Researcher: The target is an SCP domain-containing protein from Rhodobacterales, possibly just one domain of it.

Target sequence: MRNLLILAVLALAACQPTPPPAPTISMTQAATPSSSMAALINQQRAANGLGPITEDARLSNASRRHAQDMVANDYFSHRGLNGSDLSSRARAAGYTCVAAENIAWGQRTEADVMTAWMNSPGHRRNILLRDAQQFGIGRFDNHWVMLLGRGC

Starting minibinder: MDVYTAAYRLAKAFAGNPSIPAFRLGYPKDVDPEVAEEADREERKIALEKAREFIKALRENGITPEKLAEEDPELGEVYKELEEELEENQ

Folding the sequences together gives this model.
């Protein structure tokens, strides 16, 4: 009986206090960092109680072409030199229900341009359009064009 | 020339100059004419304020429309036109 008590005391002293080193659920892991504009837009929309929107290739093509035109012709405007506007450019790309356009110059990353747009009331409102269903994004030589569309 | 293109051209000429603060532009548009008109007025005020800060930085570095025109007469005129627009909208 003395040896059993000694062994029981030693067994209790041998308990491992160290928990596993890899907690996987104790903190909500932030979304994996992404350079995708869709992820950035939808982070902002979700934070504002809105449903996600999807990239539409037609809107992105129209957006890229306008960014290229502004670079090629040294201007910064929603009105193209041929008299085009967001509606006519989107329609030429096959999309009829465009709602809004954000343009920017000088930002070097998608995260930078998203931050700048969300800190601007007009740009922010366009990104947070309740009835937006799609977007397009175009970049050329740090010129940024985003179109917001209603899906018709 | 509108304020957005004037500010853009002037700022682009000094992009990468370490003595001149970085300048960045944004310009939103909505297809609704009434929303677009109000939004355009608000964003124009923001763009003008950014342009004033940029012009102040140019002048603090000794860059004037006349000095710039010695190297680039067209850009010197853009600078002059931008300053005139800024004074009209104070």
């Amino acid at each position: 009986m003395r040896n059993l008590l000694i062994l029981a005391v030693l067994a209790l002293a041998a308990c491992q206090p160290t928990p596993p080193p890899a907690p996987t659920i104790s903190m909500t892991q932030a979304a994996t960092p992404s350079s995708s504009m869709a992820a950035l837009i939808n982070q902002q929309r979700a934070a504002n109680g809105l449903g996600p929107i999807t990239e539409d290739a037609r809107l992105s093509n129209a957006s890229r072409r306008h960014a290229q035109d502004m670079v090629a012709n040294d201007y910064f405007s929603h009105r193209g030199l041929n008299g085009s506007d967001l509606s006519s450019r989107a329609r030429a790309a096959g999309y009829t229900c465009v709602a809004a356009e954000n343009i920017a110059w000088g930002q070097r990353t998608e995260a930078d341009v998203m931050t700048a747009w969300m800190n601007s009331p007009g740009h922010r409102r366009n990104i947070l359009l309740r009835d937006a269903q799609q977007f397009g994004i175009g970049r050329f030589d740090n010129h940024w064009v985003m179109l917001l569309g209603r899906g018709c | 020339m509108d304020v957005y293109t004037a500010a853009y051209r002037l700022a682009k000429a000094f992009a990468g100059n370490p003595s001149i603060p970085a300048f960045r532009l944004g310009y939103p548009k909505d297809v609704d004419p009434e929303v677009a008109e109000e939004a355009d007025r608000e964003e124009r005020k923001i763009a003008l304020e950014k342009a004033r800060e940029f012009i102040k930085a140019l002048r603090e570095n000794g860059i004037t429309p006349e000095k710039l025109a010695e190297e680039d007469p067209e850009l010197g005129e853009v600078y002059k036109e931008l300053e005139e627009e800024l004074e009209e909208n104070q």

Modeller: All the structures and binding effects we discuss are computed predictions, not measurements.

Researcher: Might the Y8G mutant be expected to bind the target more poorly?

Modeller: Yes, much poorer binding is expected. In the binder's first helix, Tyr8 lies against the target's Asp74, Tyr75, Phe76, Trp105 and His143, and hydrogen-bonds to His143. Glycine only grazes Trp105. The binder shifts, and its Tyr27 and Lys29 lose contacts too, which suggests that the large ring helps anchor the whole interface.

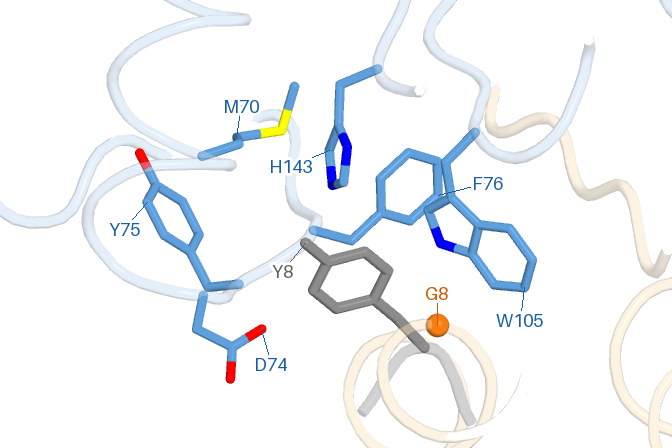
The Y8G site, with the old side chain in gray, the new residue in orange, and target residues including Phe76, Trp105 and His143 in blue. Each close-up shows one of several predicted models, with close polar atoms joined by dashes; only those that persist from model to model count as bonds in the text.

Researcher: What does A39E do to binding?

Modeller: It strengthens predicted binding. Ala39, in the binder's second helix, has no lasting contact with the target. The longer, negatively charged glutamate reaches the target's Gly122, forms a salt bridge with Arg125 and hydrogen-bonds to Asn126. That seems to outweigh the loss of the bond between Asn126 and the backbone of binder Lys29. This mutant becomes the template, the design on which further substitutions are made.

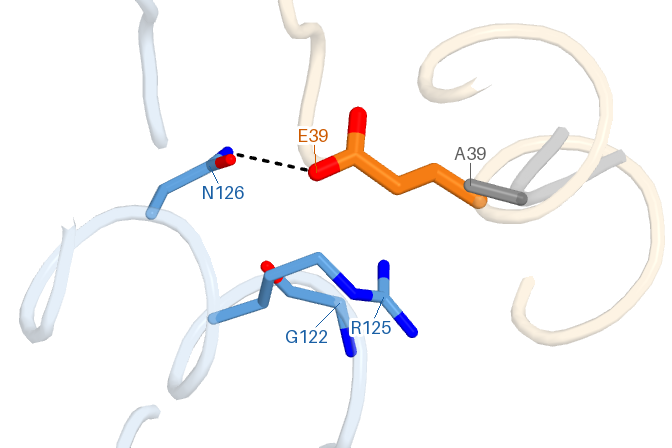
A39E beside target Gly122, Arg125 and Asn126, with the old binder laid onto the new pose.

Researcher: If we introduced Y8N, should we expect the binder to improve?

Modeller: No, expect a steep decline. The mutant cannot be placed on the target reliably, so I can't describe its contacts. Asparagine can form hydrogen bonds, but it lacks tyrosine's reach and broad face. Together with the glycine result, this suggests that position 8 needs bulk, probably an aromatic ring.

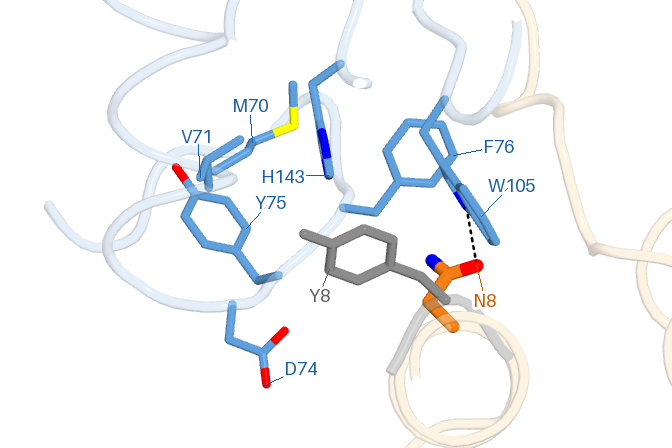
Y8N and nearby target residues, including Tyr75, Phe76, Trp105 and His143.

Researcher: How does G26E change affinity for the target?

Modeller: It probably lowers it sharply. Gly26 sits in the binder strand that pairs with the target's backbone, lightly brushing target Phe76, Ile103, Ala104 and His123. With glutamate, the binder adopts a different pose, and the residue merely skims target Ala99 and Ala100. I infer that the original arrangement leaves no room for a long, charged side chain.

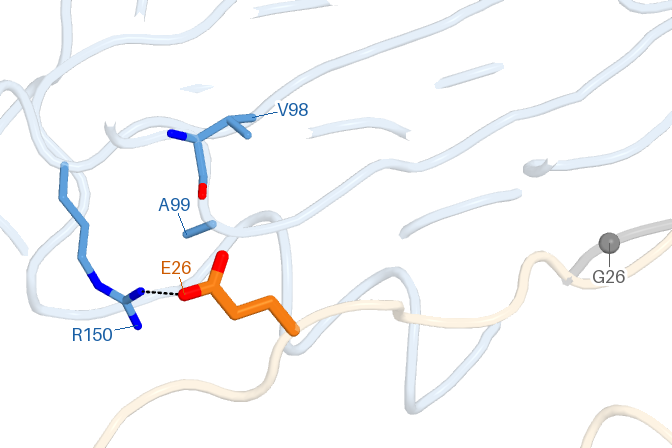
G26E near target Val98, Ala99 and Arg150, with the old binder laid onto the new pose.

Researcher: Does A11E undermine what the template already does well against the target?

Modeller: Yes, it is predicted to undermine it badly. Both alanine and glutamate at this first-helix position rest against target Trp105, but the contacts nearby rearrange. Binder Leu25 loses its backbone hydrogen bond with Trp105 and its contact with target Phe76, while binder Arg24 takes over the backbone pairing. A larger, charged group beside the tryptophan may push this end of the strand out of place.

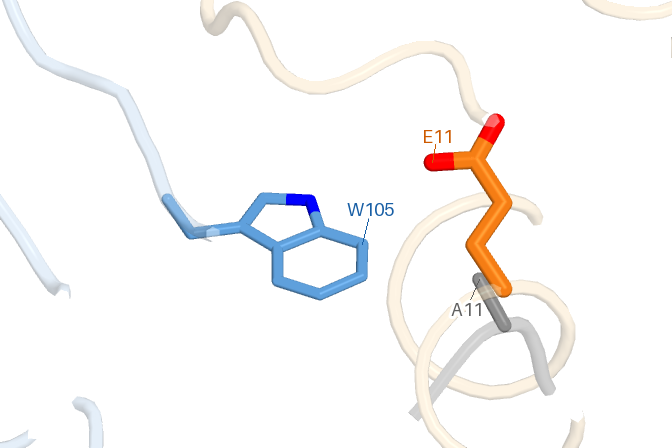
A11E next to target Trp105.

Researcher: Might the E42K mutant be expected to bind more poorly?

Modeller: Yes, far weaker binding is expected. In the template, Glu42 on the binder's second helix forms a salt bridge with target Arg125. Lysine finds no stable partner, the pose moves, and binder Arg24 loses touch with target Gly106. Reversing the charge probably replaces attraction to the arginine with repulsion.

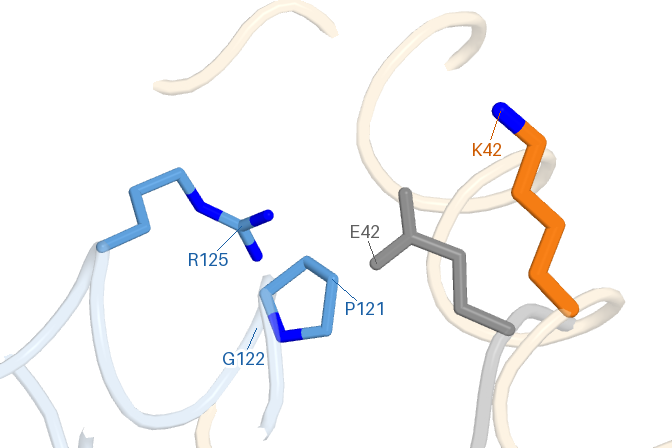
E42K with target Pro121, Gly122 and Arg125.

Researcher: What does L25I do to binding?

Modeller: It strengthens binding in the prediction. Leu25, in the binder's strand, touches target Phe76 and pairs with the backbone of target Trp105. Isoleucine keeps both interactions and also nestles against Trp105. Elsewhere, binder Phe23 now meets Trp105 and binder Lys29 meets target Leu86. Isoleucine branches close to the backbone, which suits strands, and it may fit this aromatic patch more snugly. The template now carries A39E and L25I.

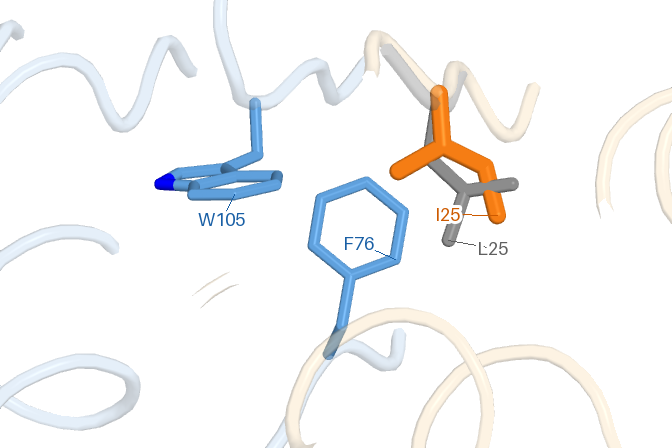
L25I with target Phe76 and Trp105.

Researcher: If we introduced E43L, should we expect an improvement?

Modeller: No, expect a large decline. Glu43, in the binder's second helix, hydrogen-bonds to target Ser120 and leans on target His123. Leucine's side chain cannot make that bond and keeps no regular contact. Binder Glu39 also leaves target Gly122, and binder Lys29 leaves target Leu86, so the glutamate may help hold its surroundings in position.

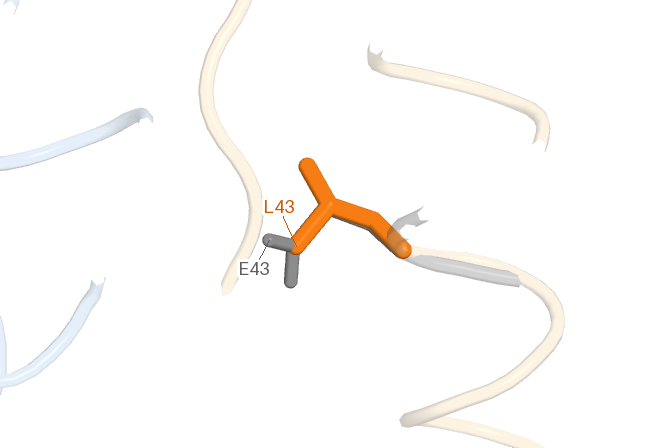
E43L with the old binder laid onto the new pose and no target residue close enough to be drawn.

Researcher: How does E43P change affinity?

Modeller: It probably lowers it greatly. Proline gives up the target's Ser120 and His123, and the same contacts of binder Glu39 and Lys29 disappear, along with Ile25's packing against target Trp105. Binder Tyr27 gains a hydrogen bond to the backbone of target His78, apparently too little to compensate. Proline can distort a helix, but since helix-friendly leucine also fares badly, the missing polar group is the simpler shared explanation.

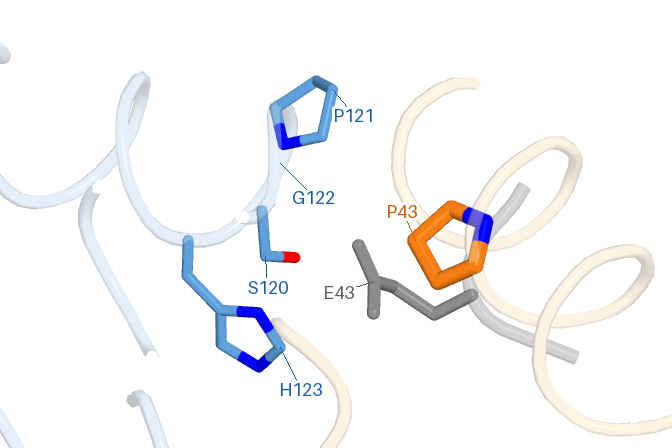
E43P with target Ser120, Pro121, Gly122 and His123.

Researcher: Does D30W undermine what the template does well?

Modeller: Yes, weaker binding is predicted. Asp30, in the binder's strand, makes only glancing contact with the target. Tryptophan settles against target Arg125 and Leu129, and binder Tyr27 and Lys29 gain hydrogen bonds. However, binder Tyr8 loses its bond to target His143, and Lys29 loses target Leu86. Accommodating the ring may cost more than it returns, though these mixed changes don't settle the cause.

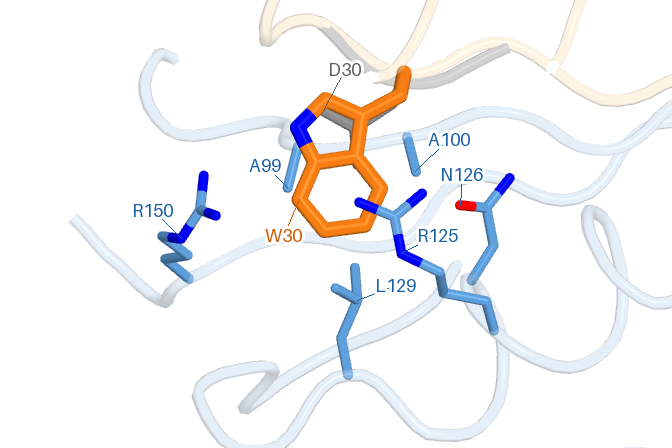
D30W and nearby target residues, including Arg125, Asn126 and Leu129.

Researcher: Might the R24G mutant be expected to bind more poorly?

Modeller: Yes, and by a wide predicted margin. Arg24, in the loop leading into the binder's strand, lies along target Gly106 and Gln107, whereas glycine only brushes target Trp105 and Gln107. Binder Tyr27 gains hydrogen bonds, but binder Phe23 parts from Trp105 and Lys29 from target Leu86. Glycine removes contact surface and probably loosens the loop.

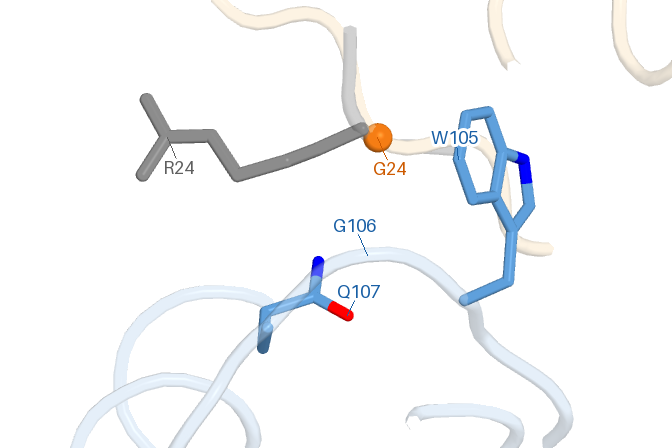
R24G with target Trp105, Gly106 and Gln107.

Researcher: What does V31E do to binding?

Modeller: It weakens predicted binding considerably. Val31, just past the binder's strand, sits against the target's nonpolar Leu86, Val98 and Ala99. Glutamate keeps its contact and backbone bond with Ala99 and adds a salt bridge to target Arg150, but loses Leu86 and Val98. Binder Phe23 and Lys29 lose packing as well. The new charge pair seems a poor trade for a hydrophobic fit.

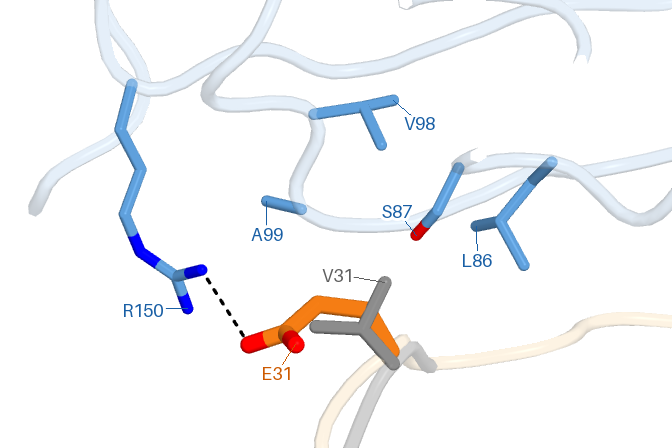
V31E among target residues including Leu86, Val98, Ala99 and Arg150.

Researcher: If we introduced R9S, should we expect the binder to improve?

Modeller: No, expect no meaningful change, so the template keeps arginine. Arg9, in the first helix, forms a salt bridge with target Asp74, which serine cannot replace. Binder Thr5 also loses its hold on target Tyr75 and Phe76. Binder Tyr8 gains a hydrogen bond to Asp74, though, and binder Lys12 still pairs with that aspartate, which may explain the tolerance.

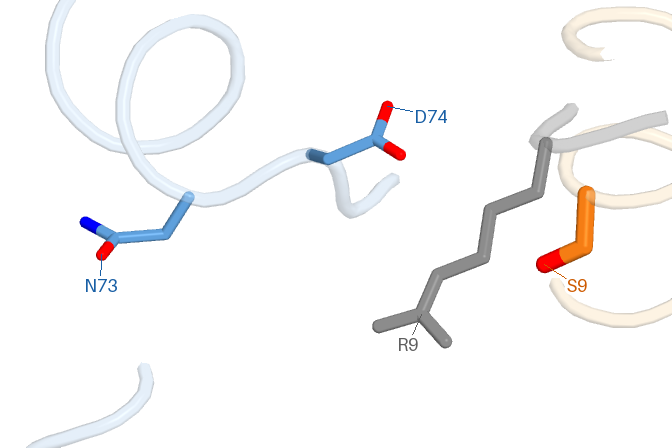
R9S near target Asn73 and Asp74.

Researcher: How does K29Y change affinity for the target?

Modeller: It probably raises it. Lys29, in the binder's strand, touches target His78 and Leu86 and pairs with the backbone of target Glu101. Tyrosine retains all of this, and its backbone regains the hydrogen bond to target Asn126. That bond also returns in D30W, which is predicted to bind more weakly, so it may not be the whole reason. A flat, uncharged ring plausibly suits His78 and Leu86 better than flexible lysine. K29Y joins the template.

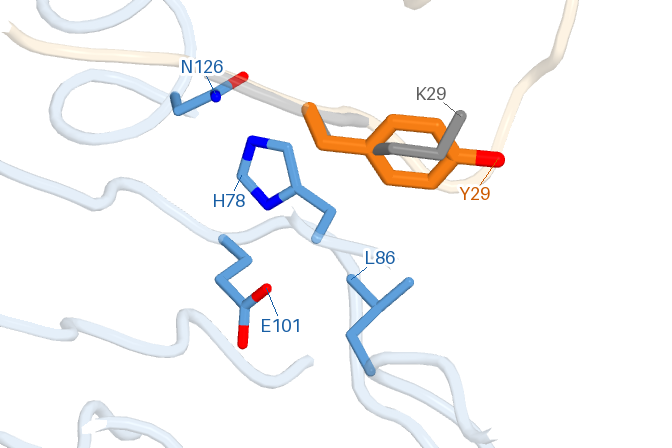
K29Y with target His78, Leu86, Glu101 and Asn126.

Researcher: Does K12V undermine what the template does well?

Modeller: Yes, a large loss of binding is predicted. From the first helix, Lys12 both rests on target Trp105 and forms a salt bridge with target Asp74. Valine keeps the tryptophan contact but loses the bridge, which appears to matter more than the one from binder Arg9. Valine is also less comfortable in a helix, and that could contribute.

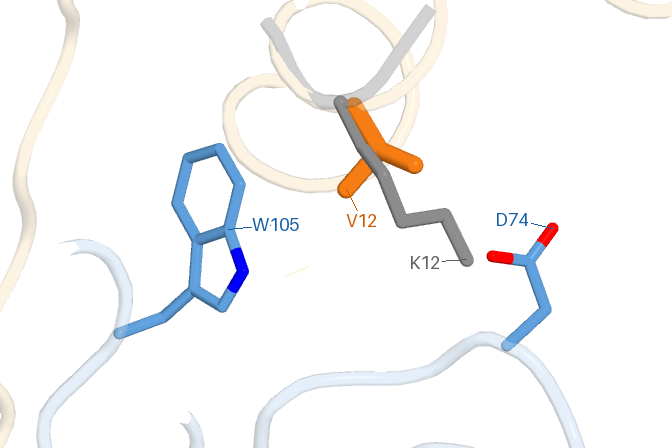
K12V with target Asp74 and Trp105.

Researcher: Which design comes out best overall?

Modeller: The one combining L25I, K29Y and A39E. It is predicted to bind far better than the starting design, and its interface is modelled with confidence.

Final sequence: MDVYTAAYRLAKAFAGNPSIPAFRIGYPYDVDPEVAEEEDREERKIALEKAREFIKALRENGITPEKLAEEDPELGEVYKELEEELEENQ

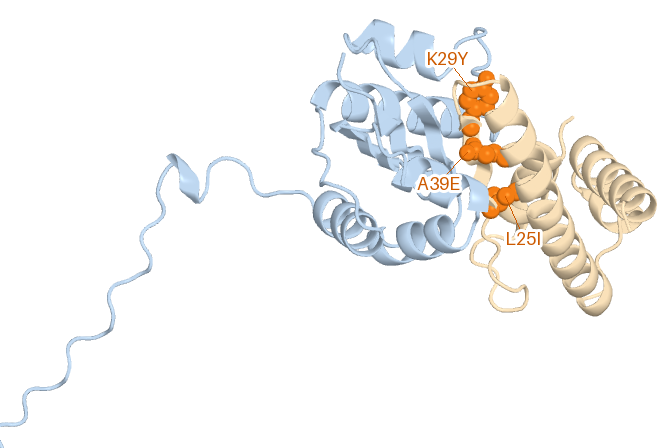
The final complex, with the target in pale blue, the binder in pale orange, and side chains that differ from the start as orange spheres.

Researcher: What does this target want from a binder?

Modeller: The predictions favor a strand that pairs with the target's backbone at Ala99, Glu101, Ile103 and Trp105, supported by two helices. Along that stretch of the binder, they favor Arg24's long side chain, a branched hydrophobe like Ile25, tiny Gly26, aromatic Tyr29 and nonpolar Val31. Binder Tyr27 and Pro28 also make close contacts, though neither is varied here.

On the first helix, they favor a large ring at position 8, a small nonpolar residue at 11 beside target Trp105, and a long, positive side chain at 12 for target Asp74. Position 9 is more forgiving. On the second helix, they favor glutamates at 39 and 42 facing target Arg125, and another at 43 reaching target Ser120.

They argue against shrinking binder positions 8 or 24, putting glutamate at 11, 26 or 31, adding tryptophan's bulk at 30, reversing the charge at 42, or stripping the polar group from 12 or 43. New contacts are predicted to help most when the existing packing and strand pairing stay intact.